# An antibody Fv against Enhancer of rudimentary homolog

Our starting design is an antibody Fv that sits across the helices and an adjoining loop of Enhancer of rudimentary homolog, from Oomycota.

Target: MEYRKSKHTIILVQYTEDPNSRTYLDFESVNGAMDGVVKMYEAKLKQLNPSKRNITYDIQDLYNYIDSLADLSTLVLDLETKTYLPSGKEWIKKKIFQVLRNQAS

Starting design: VH: QVQLVQSGAEVKKPGASVKVSCKASGYTFTKHAIHWVRQAPGQGLEWMGRIIPKYGLVKYAPRLQDRVTMTRDTSTSTVYMELSSLRSEDTAVYYCARRDDKTESMYWGQGTTVTVSS VL: DVVMTQSPLSLPVTLGQPASISCKSSQSVVESDGETRLHWFQQRPGQSPRRLIYKVSEKVSGVPDRFSGSGSGTDFTLKISRVEAEDVGVYYCMQMTIYTSTFGQGTRLEIK

In silico complex, binder last:
Amino acid sequence: MEYRKSKHTIILVQYTEDPNSRTYLDFESVNGAMDGVVKMYEAKLKQLNPSKRNITYDIQDLYNYIDSLADLSTLVLDLETKTYLPSGKEWIKKKIFQVLRNQAS
Amino acid sequence: QVQLVQSGAEVKKPGASVKVSCKASGYTFTKHAIHWVRQAPGQGLEWMGRIIPKYGLVKYAPRLQDRVTMTRDTSTSTVYMELSSLRSEDTAVYYCARRDDKTESMYWGQGTTVTVSS
Amino acid sequence: DVVMTQSPLSLPVTLGQPASISCKSSQSVVESDGETRLHWFQQRPGQSPRRLIYKVSEKVSGVPDRFSGSGSGTDFTLKISRVEAEDVGVYYCMQMTIYTSTFGQGTRLEIK
């Protein structure tokens, strides 16, 4: 029995065409979930480059990673209606852009 | 108060590399991008690239992307800019800079002079 | 590559008279959020650059009222309504999107 006062956000991901690659992550905010998506890519980069201490990348690399996933979507709790609203890859890219834009300037 | 303190002047030969540091203080290091801008003697400003320290997310000027690398160390609140395959044209003052999100002004490092000569 | 072209490159002005600097981009500098990220910088002799104007027309805190920015599309203008001695320096337009950033060549403002 949990009461939520924040935009609880669930990320649904399928990494490959194999349905067994499906999983989910949940967060207490949309911004936290967008950080989680970026962290998924960073984890992939560390896996591919295990000897590198300091890995850097371009935002287009992150977008390409998102596009490479077989599926990626979010469910965001609407606090007014108490229902979860679904969004896909293009919404996620736009939201990540907004979060990063504030930091990039 | 926000400060960006850069490493000291460098003299390099053509073909070498240089790595300039920029140590940030007075703010939450991971909340703000750091830009690198250079200015050759008597010339205009050239944007080299930017790093978002929270993620290590970079963007480089297309003219420099094959030679420039920007990294960060969050434990020391320091960003680095490395330029390889140096040429005499790379002689310049190199600046790191950060936007002030409240006033929209800029904080600049003191500049690092890099001289490339044989 | 986004190229920012300024004119004139040299601008001698009589003290107290207006000055106008043009900046043209080779392509749109409007980002996907609808904002036009075109900025103006001033560099006085021997000093680090400072931002004067952000997002085409917004004044940075502490910038004198005699400075103004305008423009749309690919054409932008910085105006100084009455030039003062302290305005001597080089002025740069800059586009600053998440994908690229580019300075113009600079416009040197001098008192005749």

Every structure and binding effect here is a computed estimate, not a measurement. Numbering runs sequentially along each chain.

Heavy-chain CDR-H2 pairs backbone to backbone with the target's loop at Tyr57 and reaches across to target Asp35. Light-chain CDR-L1 and CDR-L3 meet the target's last helix around Phe97 and Arg101. Each trial makes replacements in the best design so far, which we call the template.

## Trial 1: heavy-chain Lys31→Thr

We begin in CDR-H1, where Lys31 just grazes target Gln103. In the threonine variant, predicted recognition is about equal to the template's, so we keep lysine. Threonine finds no steady partner, suggesting that this position contributes little.

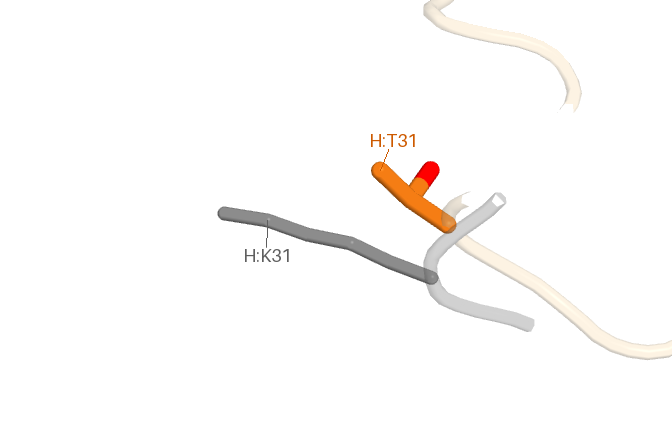
Heavy-chain Lys31→Thr, with the old side chain gray and the new one orange; target residues, blue in close-ups, are too distant to appear. In every panel, a dashed line is a polar contact in that particular model; the description keeps to bonds found in a majority of the models.

## Trial 2: heavy-chain Arg99→Asn / light-chain Arg37→Asp

Arg99, in CDR-H3, rests on target Ser105. Arg37, in CDR-L1, lies against target Arg101, positive beside positive. The variant's predicted affinity comes out about even, and the template stands.

Asp37 forms a salt bridge with target Arg101, and Asn99 still touches Ser105, but heavy-chain His35 loses its hydrogen bond to that serine. Gains and losses may cancel.

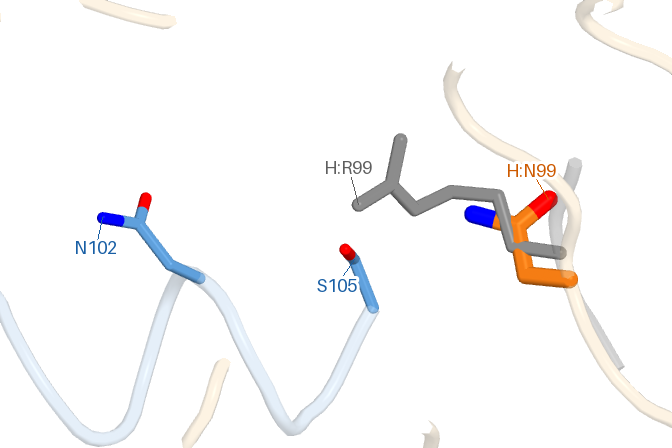
Heavy-chain Arg99→Asn beside target Asn102 and Ser105.

## Trial 3: heavy-chain Tyr55→Ser / light-chain Arg37→Ser

Tyr55, in CDR-H2, hydrogen-bonds to target Asp35 and covers Val38 and Leu100, while Arg37 neighbors target Arg101. Relative to the template, this pair is expected to bind worse, and we drop it.

Ser55 only brushes target Glu42, and Ser37 has no lasting contact. Losing the aromatic ring is a plausible cost, though either replacement could contribute.

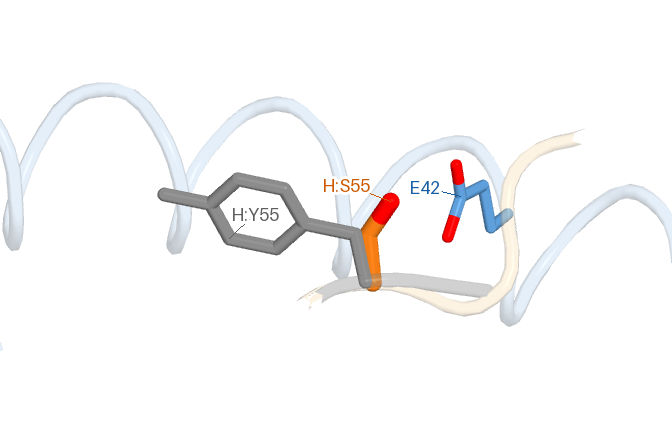
Heavy-chain Tyr55→Ser near target Glu42, with the old binder overlaid on the new pose.

## Trial 4: heavy-chain His35→Gln / light-chain Ile98→Met

His35, in CDR-H1, hydrogen-bonds to the backbone of target Ala104 and Ser105. Ile98, in CDR-L3, touches target Ile59, Phe97, Leu100, Arg101 and Ala104. With both replacements in place, modelled engagement is better, and this becomes the template.

Gln35 keeps only the Ala104 bond, and Met98 keeps the isoleucine's partners except Ala104. These contacts don't explain the gain, and we cannot credit either replacement alone.

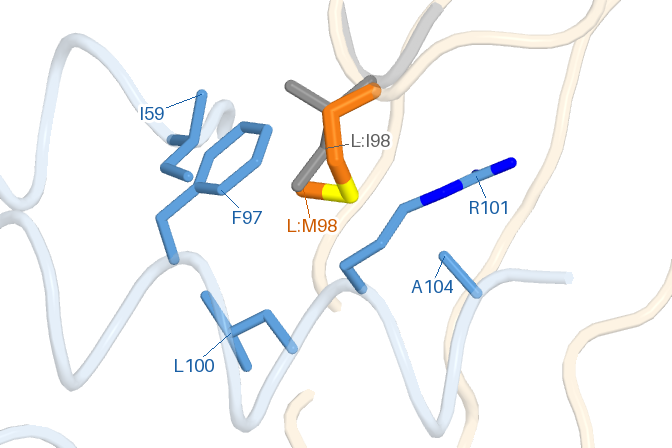
Light-chain Ile98→Met among target Ile59, Phe97, Leu100, Arg101 and Ala104.

## Trial 5: heavy-chain Ile52→Leu / Tyr55→Asp / Arg99→Lys

Ile52, in CDR-H2, touches target Ala104; Tyr55 spans target Asp35, Val38, Glu42 and Leu100; Arg99 meets target Ser105. In this variant, predicted recognition is far poorer, so the template stays.

The complex cannot be placed reliably, leaving no contacts to read. One possibility is that Asp55 is repelled by the target's acidic Asp35 and Glu42.

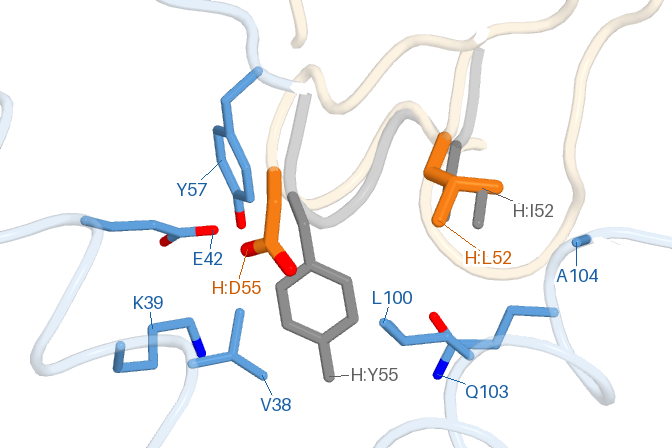
Heavy-chain Tyr55→Asp / Ile52→Leu, overlaid on the earlier pose near target Val38, Glu42, Leu100 and Ala104.

## Trial 6: heavy-chain Leu57→Ile

This CDR-H2 leucine lies against target Tyr57, Asp58, Ile59 and Leu100. The variant's computed affinity comes out ahead, and we carry isoleucine forward.

Ile57 keeps those partners except Asp58. Heavy-chain Met70 gains a backbone hydrogen bond to target Thr56, while light-chain Met98 leaves target Ile59. Isoleucine branches close to the backbone and favors extended strands, which may steady the pairing with the target's loop.

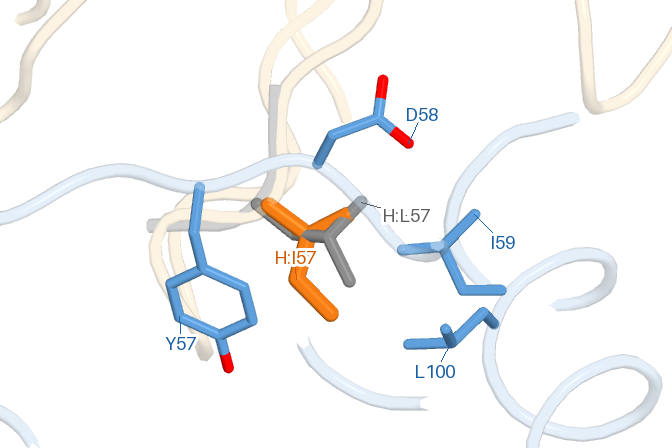
Heavy-chain Leu57→Ile against target Tyr57, Asp58, Ile59 and Leu100.

## Trial 7: light-chain Met96→Asp

Met96, in CDR-L3, leans on target Ser105. Relative to the template, the aspartate variant is predicted to bind worse, so methionine remains.

Asp96 makes a backbone hydrogen bond to target Arg101 but no salt bridge, and light-chain Met98 loses target Leu100. Perhaps the new contacts don't repay the cost of taking a charge out of water.

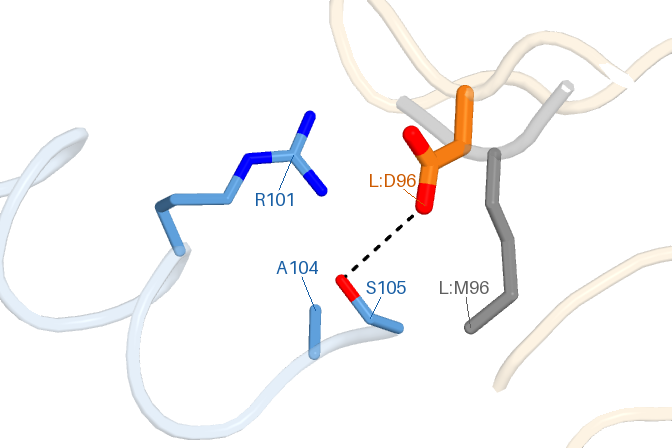
Light-chain Met96→Asp near target Arg101, Ala104 and Ser105.

## Trial 8: heavy-chain Gly56→Arg / light-chain Arg37→Tyr / light-chain Tyr99→Leu

Gly56, in CDR-H2, offers just a backbone hydrogen bond to target Tyr57. Arg37 still faces target Arg101, and Tyr99, in CDR-L3, touches target Phe97. With these replacements, the target is predicted to be engaged better, and all three enter the template.

Arg56 preserves the backbone pairing, stretches along target Glu42, Ile55, Thr56 and Tyr57, and adds hydrogen bonds to Glu42 and the Ile55 backbone. Tyr37 hydrogen-bonds to target Arg101 and touches Ser105, while Leu99 covers target Phe97 and Leu100. Broader contact and relief of charge repulsion could both help, but we can't separate their shares.

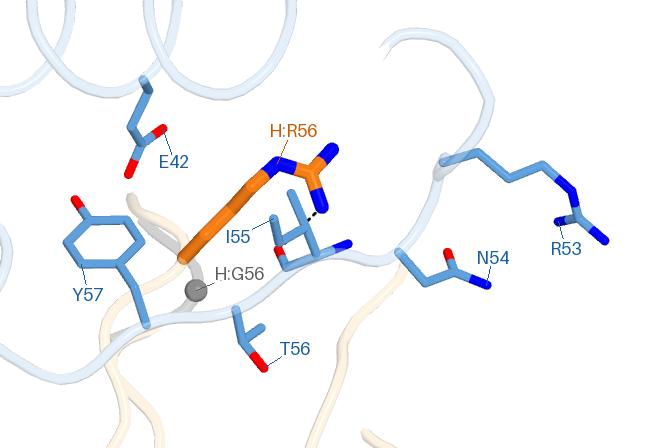
Heavy-chain Gly56→Arg beside target Glu42 and the loop from Arg53 to Tyr57.

## Trial 9: heavy-chain Tyr55→Gln / Arg99→Val

Tyr55 now bonds to target Asp35 and contacts Val38, Lys39 and Leu100. Arg99 bonds to the backbone of target Asn102 and touches Ser105. In the variant, modelled recognition is much poorer, and we keep neither replacement.

Gln55 retains target Val38 and Leu100 but loses Asp35, as does heavy-chain Lys54. Val99 reaches only target Ala104. Releasing Asp35 and giving up the arginine may both hurt.

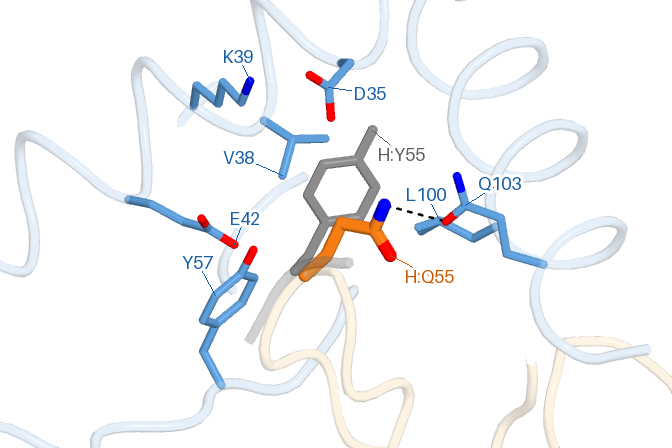
Heavy-chain Tyr55→Gln near target Asp35, Val38, Lys39 and Leu100.

## Trial 10: heavy-chain Val58→Asn

Val58, in CDR-H2, lies on target Thr56 and Tyr57 and pairs with the latter's backbone. The variant's predicted affinity comes out far behind, so valine stays.

Asn58 keeps the backbone bond but no longer nestles against target Tyr57. Heavy-chain Arg56 and Met70 also lose hydrogen bonds to the loop. A branched, nonpolar side chain here seems to support the whole pairing.

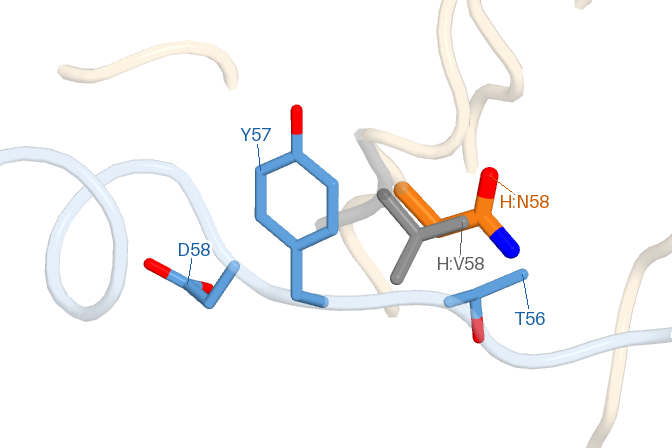
Heavy-chain Val58→Asn beside target Thr56, Tyr57 and Asp58.

## Trial 11: heavy-chain Pro53→Thr / light-chain Lys59→Arg / light-chain Met96→Asp

Neither Pro53, in CDR-H2, nor Lys59, in CDR-L2, has a steady target partner; Met96 touches target Ala104 and Ser105. With these replacements, computed engagement is about as good as the template's, and we make no change.

Thr53 and Arg59 remain out of contact. This time Asp96 forms a salt bridge with target Arg101, as does light-chain Glu31, but light-chain Asp33 loses its own. The target's arginine may simply be trading partners.

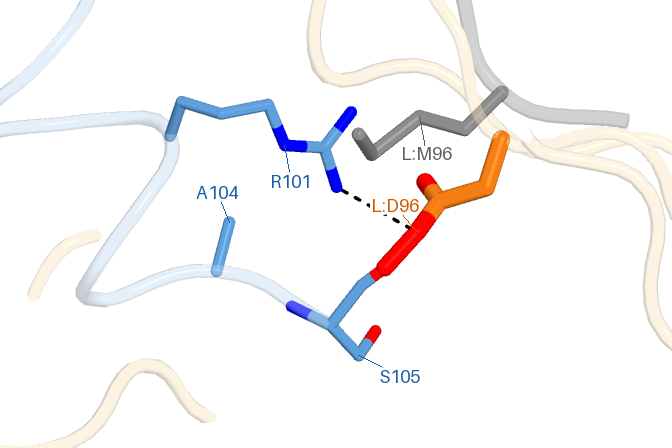
Light-chain Met96→Asp with target Arg101, Ala104 and Ser105.

## Trial 12: heavy-chain Ile57→Leu

Ile57 sits against target Tyr57, Ile59 and Leu100. In the leucine variant, predicted recognition is far poorer, and we retain isoleucine.

Leucine touches the same residues, so look at its neighbors. Heavy-chain Arg56 loses its bond to target Ile55, and heavy-chain Val58 no longer rests against target Tyr57. As in trial 6, branching appears to matter through how the strand sits.

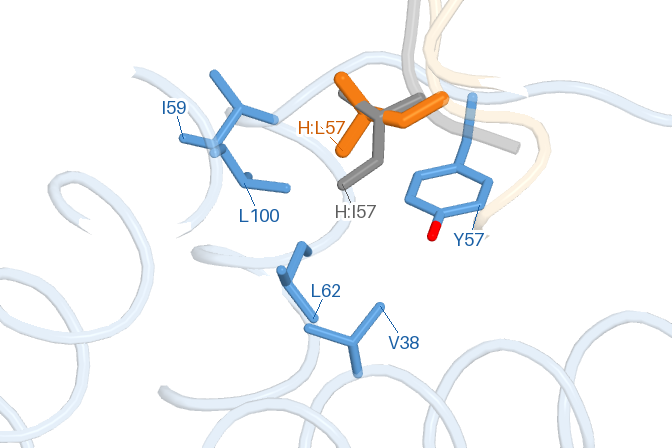
Heavy-chain Ile57→Leu among target Val38, Tyr57, Ile59, Leu62 and Leu100.

## Trial 13: heavy-chain Ala33→Thr / Tyr55→Asn

Ala33, in CDR-H1, touches target Ala104, and Tyr55 bridges target Asp35, Val38, Lys39 and Leu100. Relative to the template, this pair is expected to bind much worse, and we set it aside.

Thr33 adds a hydrogen bond to the backbone of target Gln103. Asn55 gains a backbone bond to target Tyr57 but keeps only Val38 of the tyrosine's partners. The missing ring is again a suspect, though it isn't tested alone.

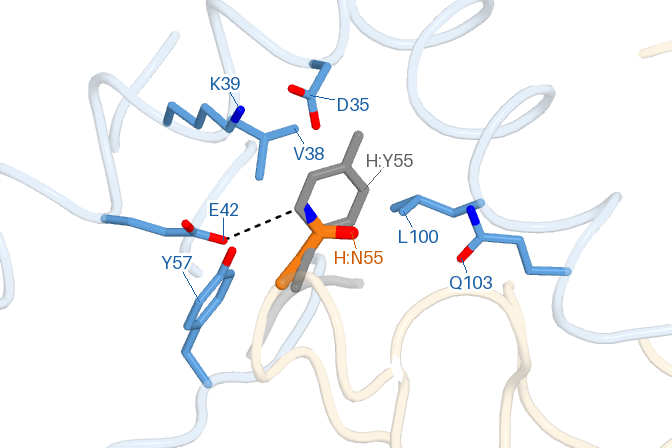
Heavy-chain Tyr55→Asn near target Asp35, Val38, Tyr57 and Leu100.

## Trial 14: heavy-chain Arg99→Glu / light-chain Met98→Ile

Arg99 contacts target Asn102 and Ser105, and Met98 touches target Phe97. With this pair in place, modelled engagement is far worse, so the template holds.

Ile98 adds contact with target Leu100, but Glu99 loses the Asn102 bond, and light-chain Asp33 and Tyr37 lose their polar links to target Arg101. An acid may suit the negative end of a helix poorly, although the isoleucine could share the blame.

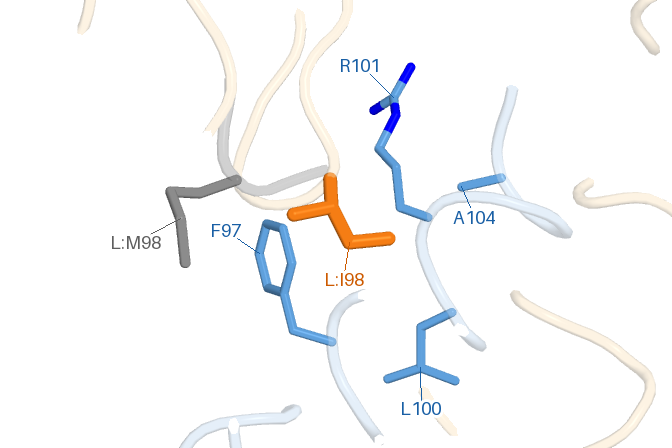
Light-chain Met98→Ile near target Phe97 and Leu100, with the old binder overlaid on the new pose.

## Trial 15: heavy-chain Arg56→Ser / light-chain Met96→Asp

Arg56 links target Glu42 with the loop from Ile55 to Tyr57, and Met96 rests on target Ala104 and Ser105. The variant's computed affinity comes out behind, and we discard it.

Ser56 keeps the backbone pairing but loses target Glu42 and Ile55. Asp96 again forms a salt bridge with target Arg101. Since trial 11 tolerates that aspartate, the shortened side chain is the likelier cause.

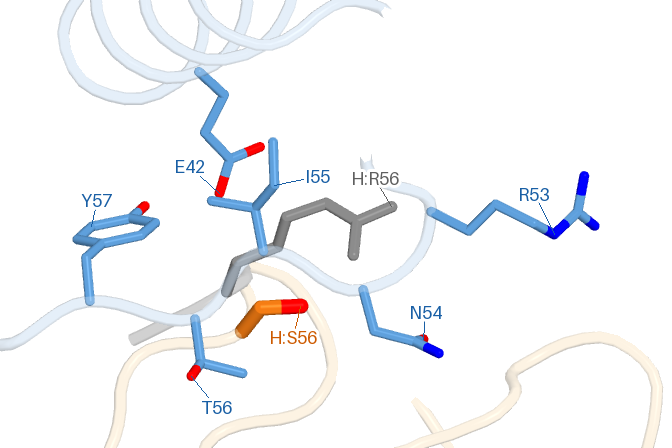
Heavy-chain Arg56→Ser beside target Glu42, Ile55, Thr56 and Tyr57.

## Trial 16: heavy-chain Arg56→Asp / heavy-chain Arg99→Glu / light-chain Leu99→Tyr

Arg56 holds the target's loop and Glu42, Arg99 meets target Asn102 and Ser105, and Leu99 covers target Phe97 and Leu100. Relative to the template, this variant is predicted to bind far worse, and nothing carries forward.

No trustworthy arrangement emerges, so contacts can't tell us why. Reversing both charges plausibly brings repulsion near target Glu42 and the helix end.

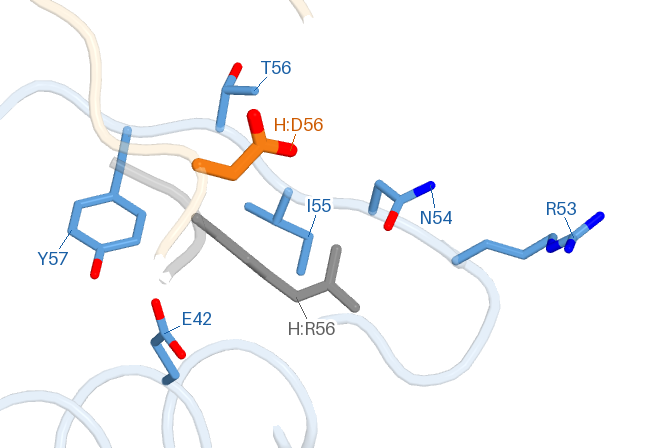
Heavy-chain Arg56→Asp with target Glu42 and the loop from Arg53 to Tyr57.

## Trial 17: heavy-chain Tyr55→His / Arg56→Leu

Tyr55 contacts target Asp35, Val38, Lys39 and Leu100, while Arg56 lies along the target's loop and Glu42. With both replaced, predicted engagement is much worse, and the template stays.

His55 keeps the bond to target Asp35 but loses Lys39 and Leu100. Leu56 cannot supply arginine's hydrogen bond to target Ile55, and heavy-chain Met70 loses its bond to target Thr56. Holding Asp35 is apparently insufficient when the surrounding contacts thin out.

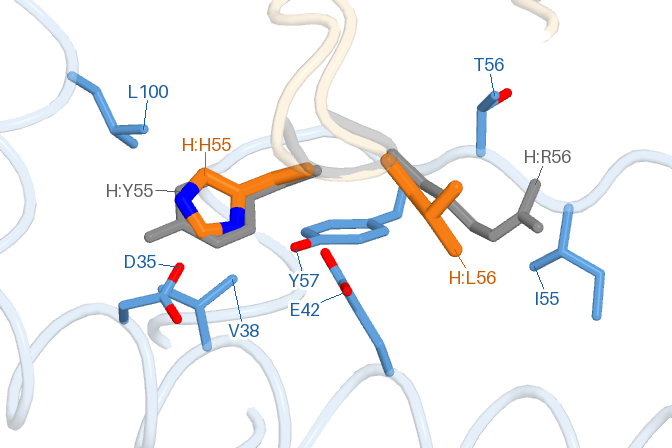
Heavy-chain Tyr55→His / Arg56→Leu near target Asp35, Val38, Glu42, Ile55 and Leu100.

## The final design and what this target wants

The best design is the template from trial 8, with a confidently modelled interface and far better predicted binding than the start. It carries heavy-chain His35→Gln / Gly56→Arg / Leu57→Ile and light-chain Arg37→Tyr / Ile98→Met / Tyr99→Leu.

Final design: VH: QVQLVQSGAEVKKPGASVKVSCKASGYTFTKHAIQWVRQAPGQGLEWMGRIIPKYRIVKYAPRLQDRVTMTRDTSTSTVYMELSSLRSEDTAVYYCARRDDKTESMYWGQGTTVTVSS VL: DVVMTQSPLSLPVTLGQPASISCKSSQSVVESDGETYLHWFQQRPGQSPRRLIYKVSEKVSGVPDRFSGSGSGTDFTLKISRVEAEDVGVYYCMQMTMLTSTFGQGTRLEIK

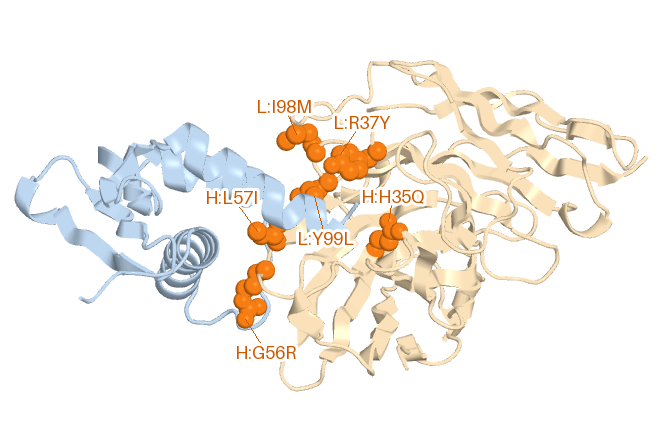
The final complex, with the target pale blue, the binder pale orange and side chains that differ from the start as orange spheres.

Above all, the predictions favor a CDR-H2 strand paired with the target's loop. The cleanest evidence supports nonpolar side chains that branch near the backbone, heavy-chain Ile57 and Val58. Combined replacements also point to a large, hydrogen-bonding aromatic at heavy-chain 55, between target Asp35 and Leu100, and a long hydrogen-bond donor, arginine, at heavy-chain 56.

Along the target's last helix, the favored design offers light-chain Tyr37 to Arg101, nonpolar light-chain Met98 and Leu99 to the Phe97 patch, and heavy-chain Arg99 to the helix end. An extra salt bridge to target Arg101 brings no predicted gain in these variants.

The predictions argue against leucine at heavy-chain 57 and asparagine at 58 and, less directly, against smaller side chains at heavy-chain 55 or 56 and acids at heavy-chain 55, 56 or 99.